# Side-chain changes in a minibinder against acyl carrier protein

The target was acyl carrier protein from the Terrabacteria group.

Target sequence: MDKKQIVFDKIKEIIIQELGVKPEKVLLNAALADDFGADSLDALELFNQIESEFLVSISDEAATKMKDVSDLVDYVLEHVNAKYFG

Starting binder: HPIVDAQYRSAFRLTRDFDAYIARLQEAVGPGNEAGQREIKRRQDDFFPFQLLLLRAIRRLENALQ

Modelled complex:
């Protein structure tokens, strides 16, 4: 299975769980604030769950630059340990 | 921890006050003023990362006090 697809599928699951967004709305180009209505507390919780799932650390600089789903996926792909994929 | 709780309450109060400020700007500018609406959106966009960084800083303090 494609590593990007694996990461996207898990991030999509987290987004649905934390934000209550309909699955069909979770697209790579969907904006967290503008399209999902996420506020800063929502973003904090979402980033916490992503850090916990993938065992990555999101810096303050990276966190403020994350606007859409693709930003989250790309960051995780860059930083996740290869063992995550088994 | 009471200090961390007080900081979260202050951060949420700041968000409430910002929302009220935006509501007053929306009322003054009106929906037909496109330049004004773009400025309001810009201010909302600037506030989002500020509040996020504030909440993350409070979380770091919380973790340090464990």
């Amino acid at each position: 299975m494609d590593k990007k697809q694996i990461v996207f599928d898990k991030i999509k699951e987290i987004i649905i769980q934390e934000l209550g967004v309909k699955p069909e709305k979770v697209l790579l180009n969907a904006a967290l604030a503008d399209d999902f209505g996420a506020d800063s507390l929502d973003a904090l919780e979402l980033f916490n769950q992503i850090e916990s799932e993938f065992l990555v650390s999101i810096s303050d600089e990276a966190a403020t630059k994350m606007k859409d789903v693709s930003d989250l996926v790309d960051y995780v792909l860059e930083h996740v340990n290869a063992k995550y994929f088994g | 921890h009471p200090i961390v709780d007080a900081q979260y309450r202050s951060a949420f109060r700041l968000t409430r006050d910002f929302d009220a400020y935006i509501a007053r700007l929306q009322e003054a500018v009106g929906p037909g003023n496109e330049a004004g609406q773009r400025e309001i959106k810009r201010r909302q966009d600037d506030f989002f990362p500020f509040q996020l960084l504030l909440l993350r800083a409070i979380r770091r303090l919380e973790n340090a006090l464990q």

The structures and binding effects below, however plausible, were all computed rather than measured.

## Round 1: R56→H

R56, on the binder's second helix, formed a salt bridge with target D60, hydrogen-bonded to the backbone of target I58 and rested against target A63. With R56→H, the binder was expected to bind far less tightly than the starting design, which served as the reference. The variant could not be placed reliably. Histidine, shorter and mostly uncharged, probably could not reproduce arginine's polar contacts.

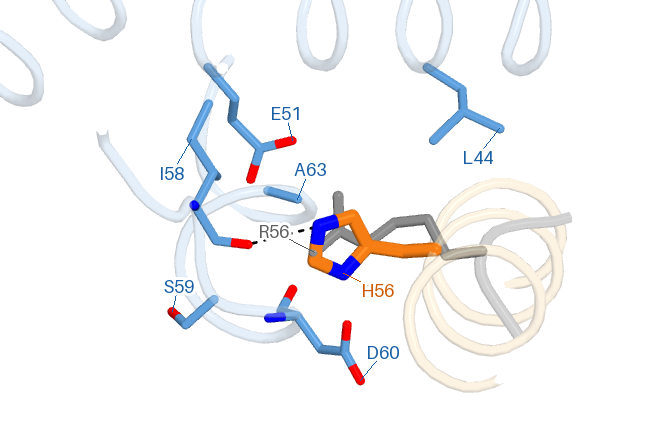
R56→H near target I58, D60 and A63, with the old side chain gray, the new one orange and target residues blue. Each close-up shows one of several predicted models, with close polar atoms joined by dashes; the description keeps to bonds found in a majority of the models.

## Round 2: R59→L

Binder R59 lay against target N48, hydrogen-bonded to it and paired with target E51. With R59→L, the modelled complex seemed about as tightly bound, and the reference stayed. Leucine only grazed target L44 and N48, while binder R56 gained contact with L44. The polar contacts of R59 were apparently dispensable, or their loss was offset.

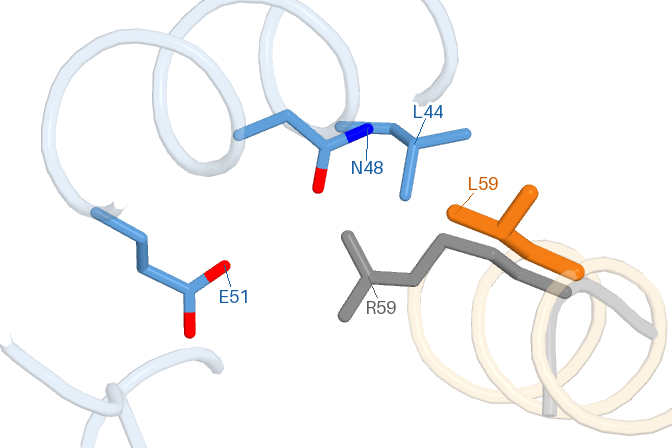
R59→L beside target L44, N48 and E51.

## Round 3: L55→Q

Binder L55 sat against target S40 and L41. Introduced into this binder, L55→Q was a large predicted setback for binding. No trustworthy bound arrangement emerged, but a polar amide is plausibly a poor cover for the greasy side chain of target L41.

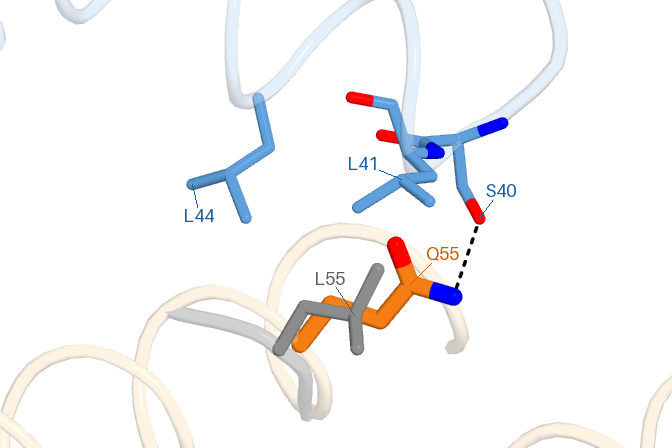
L55→Q with target S40, L41 and L44.

## Round 4: R59→P

This change again replaced binder R59, the partner of target N48 and E51. With R59→P, the binder was expected to bind much less tightly. Its position on the target was uncertain. Since leucine had been tolerated, the likely cause was the backbone: proline lacks the amide hydrogen that a helix needs.

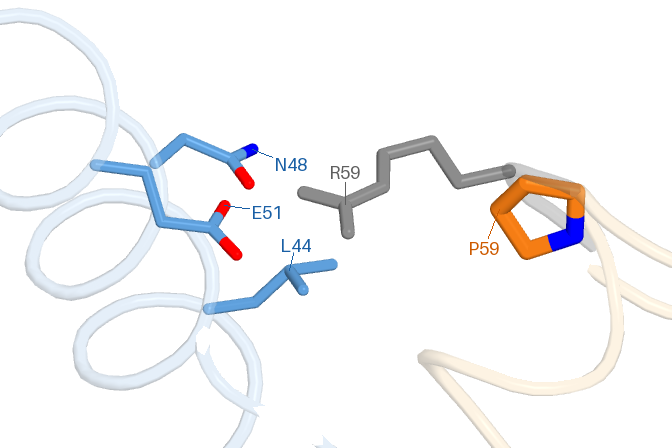
R59→P near target L44, N48 and E51.

## Round 5: R60→Y

Binder R60 joined R56 in pairing with target D60. With R60→Y, the computed complex seemed far more loosely bound. The model gave no dependable placement, so tyrosine's contacts were unknown. Losing a positive charge beside the target's carboxylate was one plausible cause.

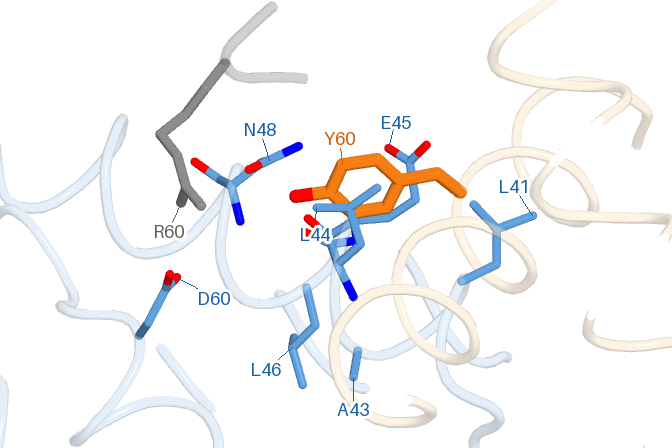
R60→Y laid onto the reference's pose, with target residues including L44, N48 and D60.

## Round 6: Q51→Y

Binder Q51, also on the second helix, touched target S40. Q51→Y was predicted to be roughly neutral for binding and was not kept. Tyrosine still met S40, while binder F12 lost contact with target L41. The ring seemed to fit without finding anything new to grip.

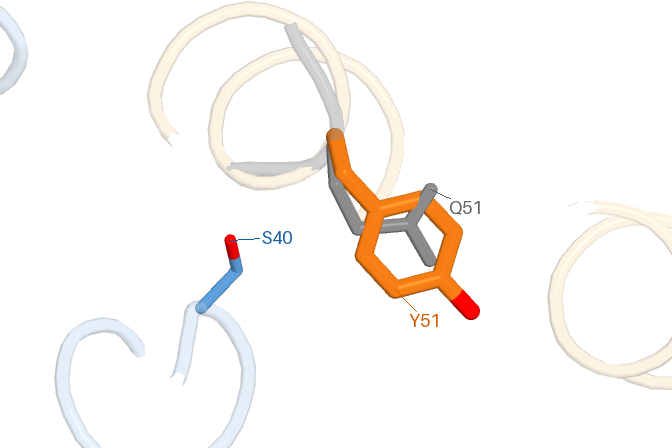
Q51→Y next to target S40.

## Round 7: P49→D

Binder P49 lay within the second helix, against target T64. With P49→D, the binder was expected to bind far more tightly, and this variant became the reference. Aspartate kept the T64 contact and added a salt bridge to target K67. That charge pair probably helped, and relieving the helix of a proline may have contributed too.

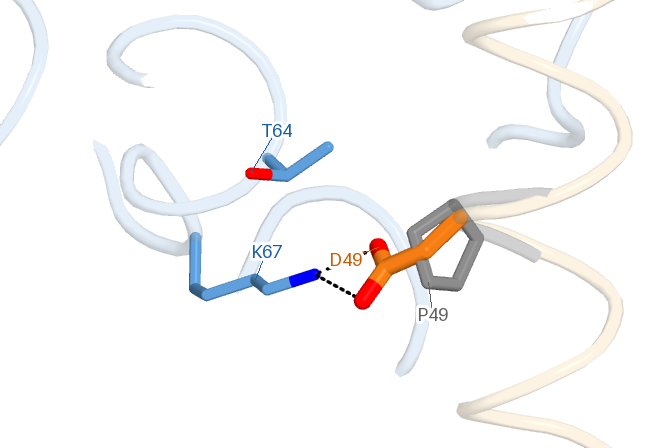
P49→D with target T64 and K67.

## Round 8: Q51→N

In the new reference, binder Q51 still leaned on target S40. With Q51→N, the modelled complex seemed more tightly bound, so the change was carried forward with D49. Asparagine touched the same serine, and the contacts did not explain the gain.

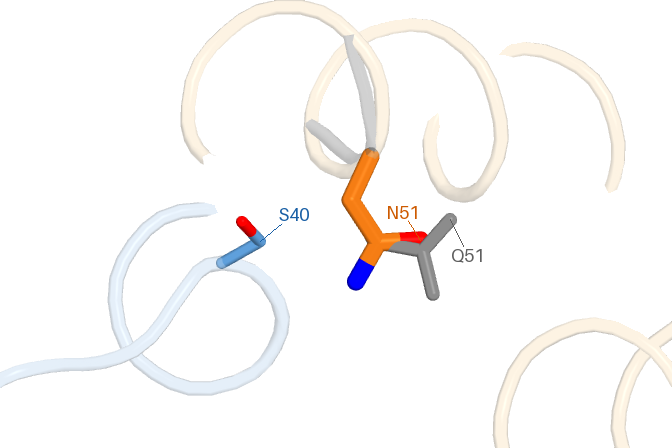
Q51→N beside target S40.

## Round 9: L53→K

Binder L53 rested on target D60 and T64. Introduced here, L53→K was a predicted setback for binding. Lysine reached both residues but formed no salt bridge with D60. It may have given up leucine's nonpolar fit without a charge pair in return.

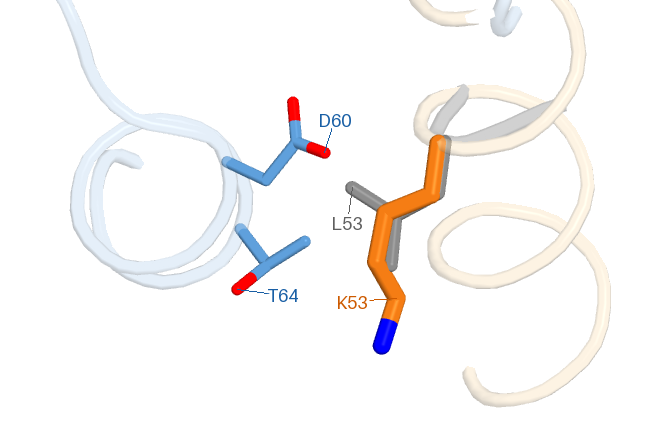
L53→K against target D60 and T64.

## Round 10: L52→Y

Binder L52 nestled among target A43, L44 and A63. With L52→Y, the binder was expected to bind much less tightly. Tyrosine kept those neighbors and reached target F47, while binder R56 left A63 and gained a hydrogen bond to the backbone of target S59. Despite the added contacts, the bulky, polar-tipped ring probably suited this hydrophobic hollow poorly.

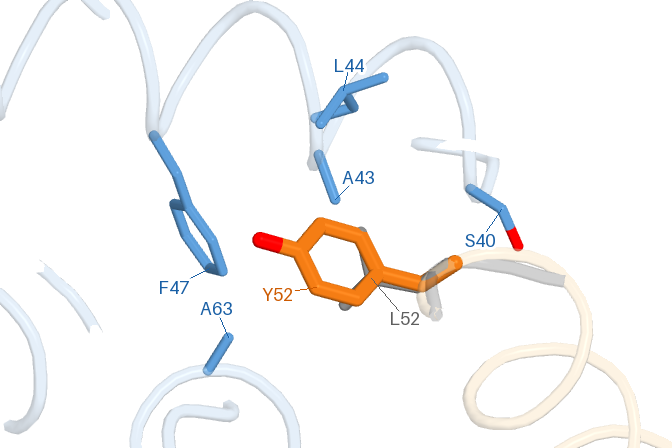
L52→Y among target A43, L44, F47 and A63.

## Round 11: F48→H

Binder F48 covered target A33, D39, S40 and A43, with a backbone hydrogen bond to S40. With F48→H, the computed complex seemed more loosely bound. Histidine retained D39, S40 and the hydrogen bond but lost both alanines, suggesting that the larger, nonpolar ring was needed to cover them.

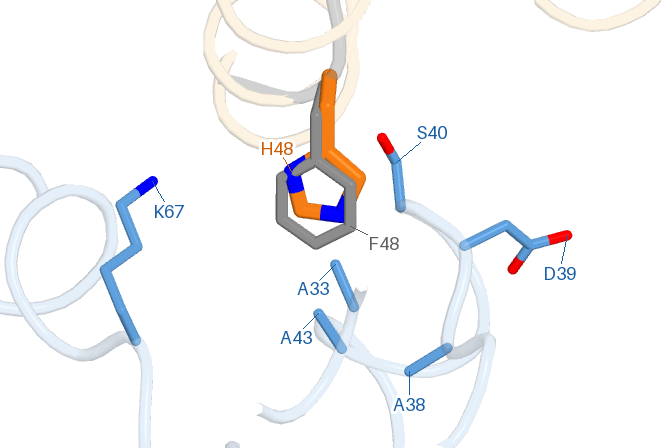
F48→H with target A33, D39, S40 and A43.

## Round 12: L52→M

This round returned to binder L52 and its seat on target A43, L44 and A63. L52→M came out as a computed setback for binding. Methionine kept A63 but traded the others for target S40, F47 and T64, and binder F12 lost target L41. Hydrophobicity alone was apparently insufficient without leucine's branched shape.

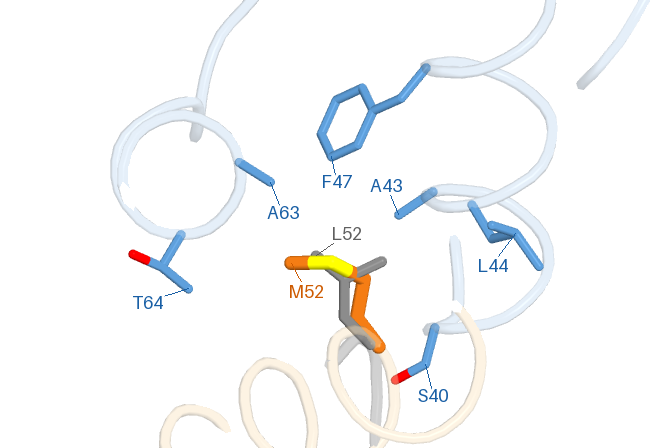
L52→M amid target S40, A43, L44, F47, A63 and T64.

## Round 13: K41→L/L52→F

Binder K41 formed a salt bridge with target D34, and binder L52 contacted target A43, L44 and A63. With K41→L/L52→F, the binder was expected to bind far less tightly. The new leucine found no lasting partner, while phenylalanine added target F47 and T64. Binder F48 lost target A43, binder D49 lost target T64, and binder D45 no longer sat near the like-charged target D34. Crowding by the ring, the missing salt bridge or both could have been responsible.

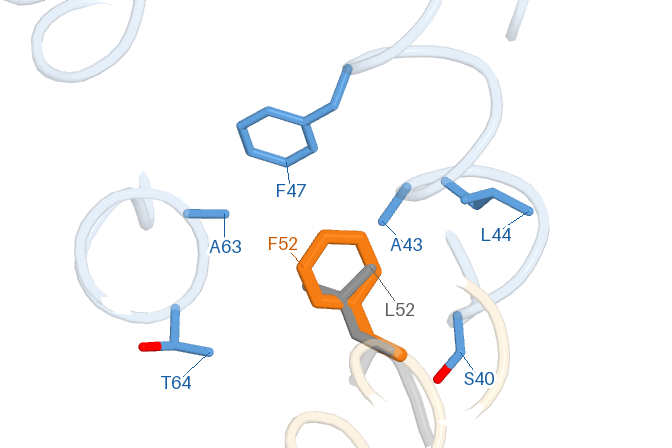
The L52→F change among target A43, L44, F47, A63 and T64.

## Round 14: H1→N/T15→K

Neither H1, in the binder's terminal loop, nor T15, on its first helix, touched the target consistently. With H1→N/T15→K, the modelled complex seemed more tightly bound, and both changes entered the reference. N1 made no lasting contact, and K15 just brushed target D39. Extra positive charge near an acidic surface may have helped, although neither change was tested alone.

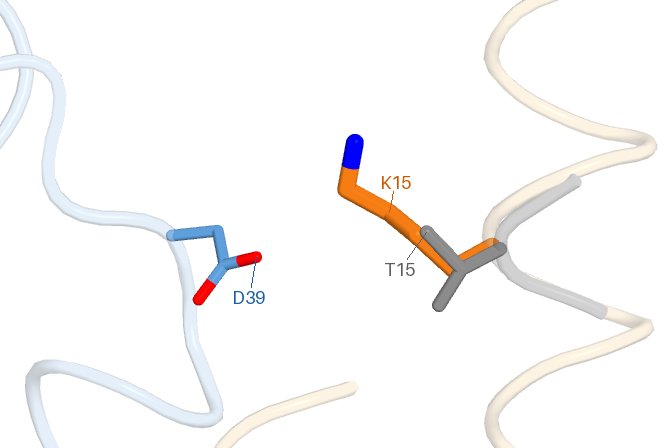
The T15→K change near target D39.

## Round 15: L52→V/R59→L

Binder L52 still sat among target A43, L44 and A63, while binder R59 now paired with target E45. Together, L52→V/R59→L were a large predicted setback for binding. Valine touched only target S40, and the new leucine skimmed target L44 and N48. Valine's short reach was the likelier cause, since R59→L alone had been neutral, though in an earlier reference.

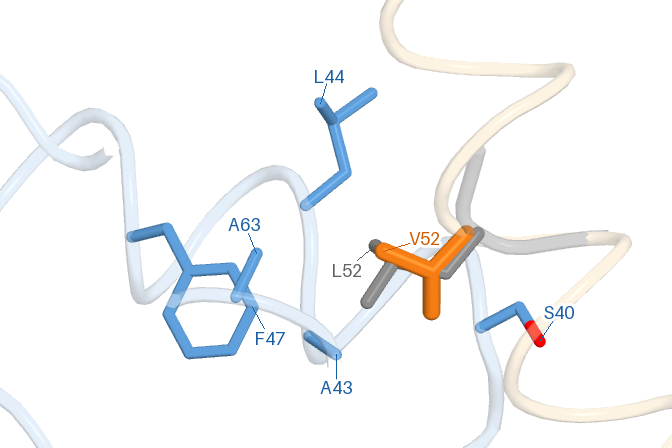
The L52→V change with target S40, A43, L44 and A63.

## Round 16: N51→D

Binder N51 lay against target S40. With N51→D, the binder was expected to bind about as tightly, and the reference kept asparagine. The similarly sized aspartate held the same contact, suggesting that charge mattered little here.

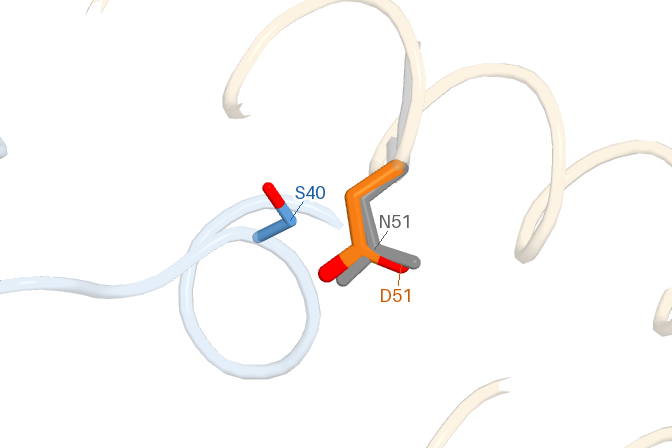
N51→D beside target S40.

## Round 17: F48→K

Binder F48 still spanned target A33, D39, S40 and A43. With F48→K, the computed complex seemed much more loosely bound. Lysine kept only A33 and the backbone hydrogen bond to S40, and binder D45 was no longer close to target D34. A flexible, charged chain presumably could not replace the ring's broad nonpolar face.

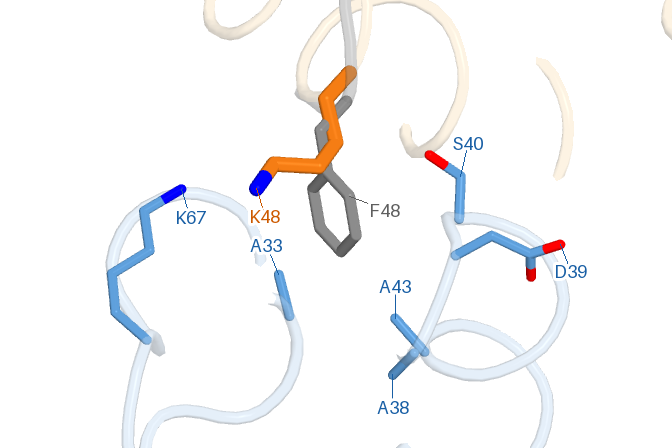
F48→K with target A33, D39, S40 and A43.

## Round 18: K15→G

Binder K15 made only glancing contact with target D39. Introduced into the reference, K15→G was a predicted setback for binding. Glycine had no consistent partner, and binder R59 lost its salt bridge to target E45. The cause could have been weaker long-range attraction, glycine's tendency to loosen helices, or both.

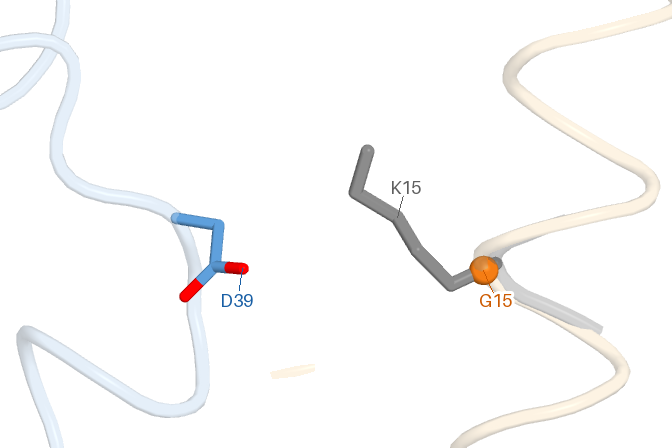
K15→G near target D39.

## The resulting design

The best design came from round 14 and carried H1→N/T15→K/P49→D/Q51→N. It was predicted to bind far more tightly than the start, with a confidently modelled interface.

Final binder: NPIVDAQYRSAFRLKRDFDAYIARLQEAVGPGNEAGQREIKRRQDDFFDFNLLLLRAIRRLENALQ

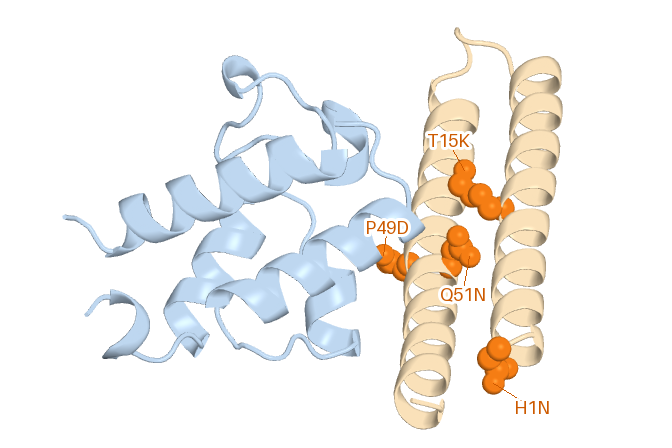
The final complex, with the target pale blue, the binder pale orange and side chains that differ from the start as orange spheres.

## What this target wants from a binder

The predictions favored a nonpolar center on the binder's second helix: F48 over target A33, D39, S40 and A43, L52 among target A43, L44 and A63, and L55 on target S40 and L41. Leucine outperformed every alternative tried at binder position 52, and it beat lysine at 53.

Around that center they favored complementary charges, with binder R56 and R60 at target D60 and binder D49 at target K67, so even this acidic target had a place for an acid. Binder position 51 did best with the short, polar asparagine or aspartate, 15 preferred lysine to glycine, and 59 tolerated leucine in the starting design.

They argued against proline in the binding helix, polar replacements in the nonpolar center, loss of the arginines facing target D60, and extra bulk at binder position 52, even when it added contacts.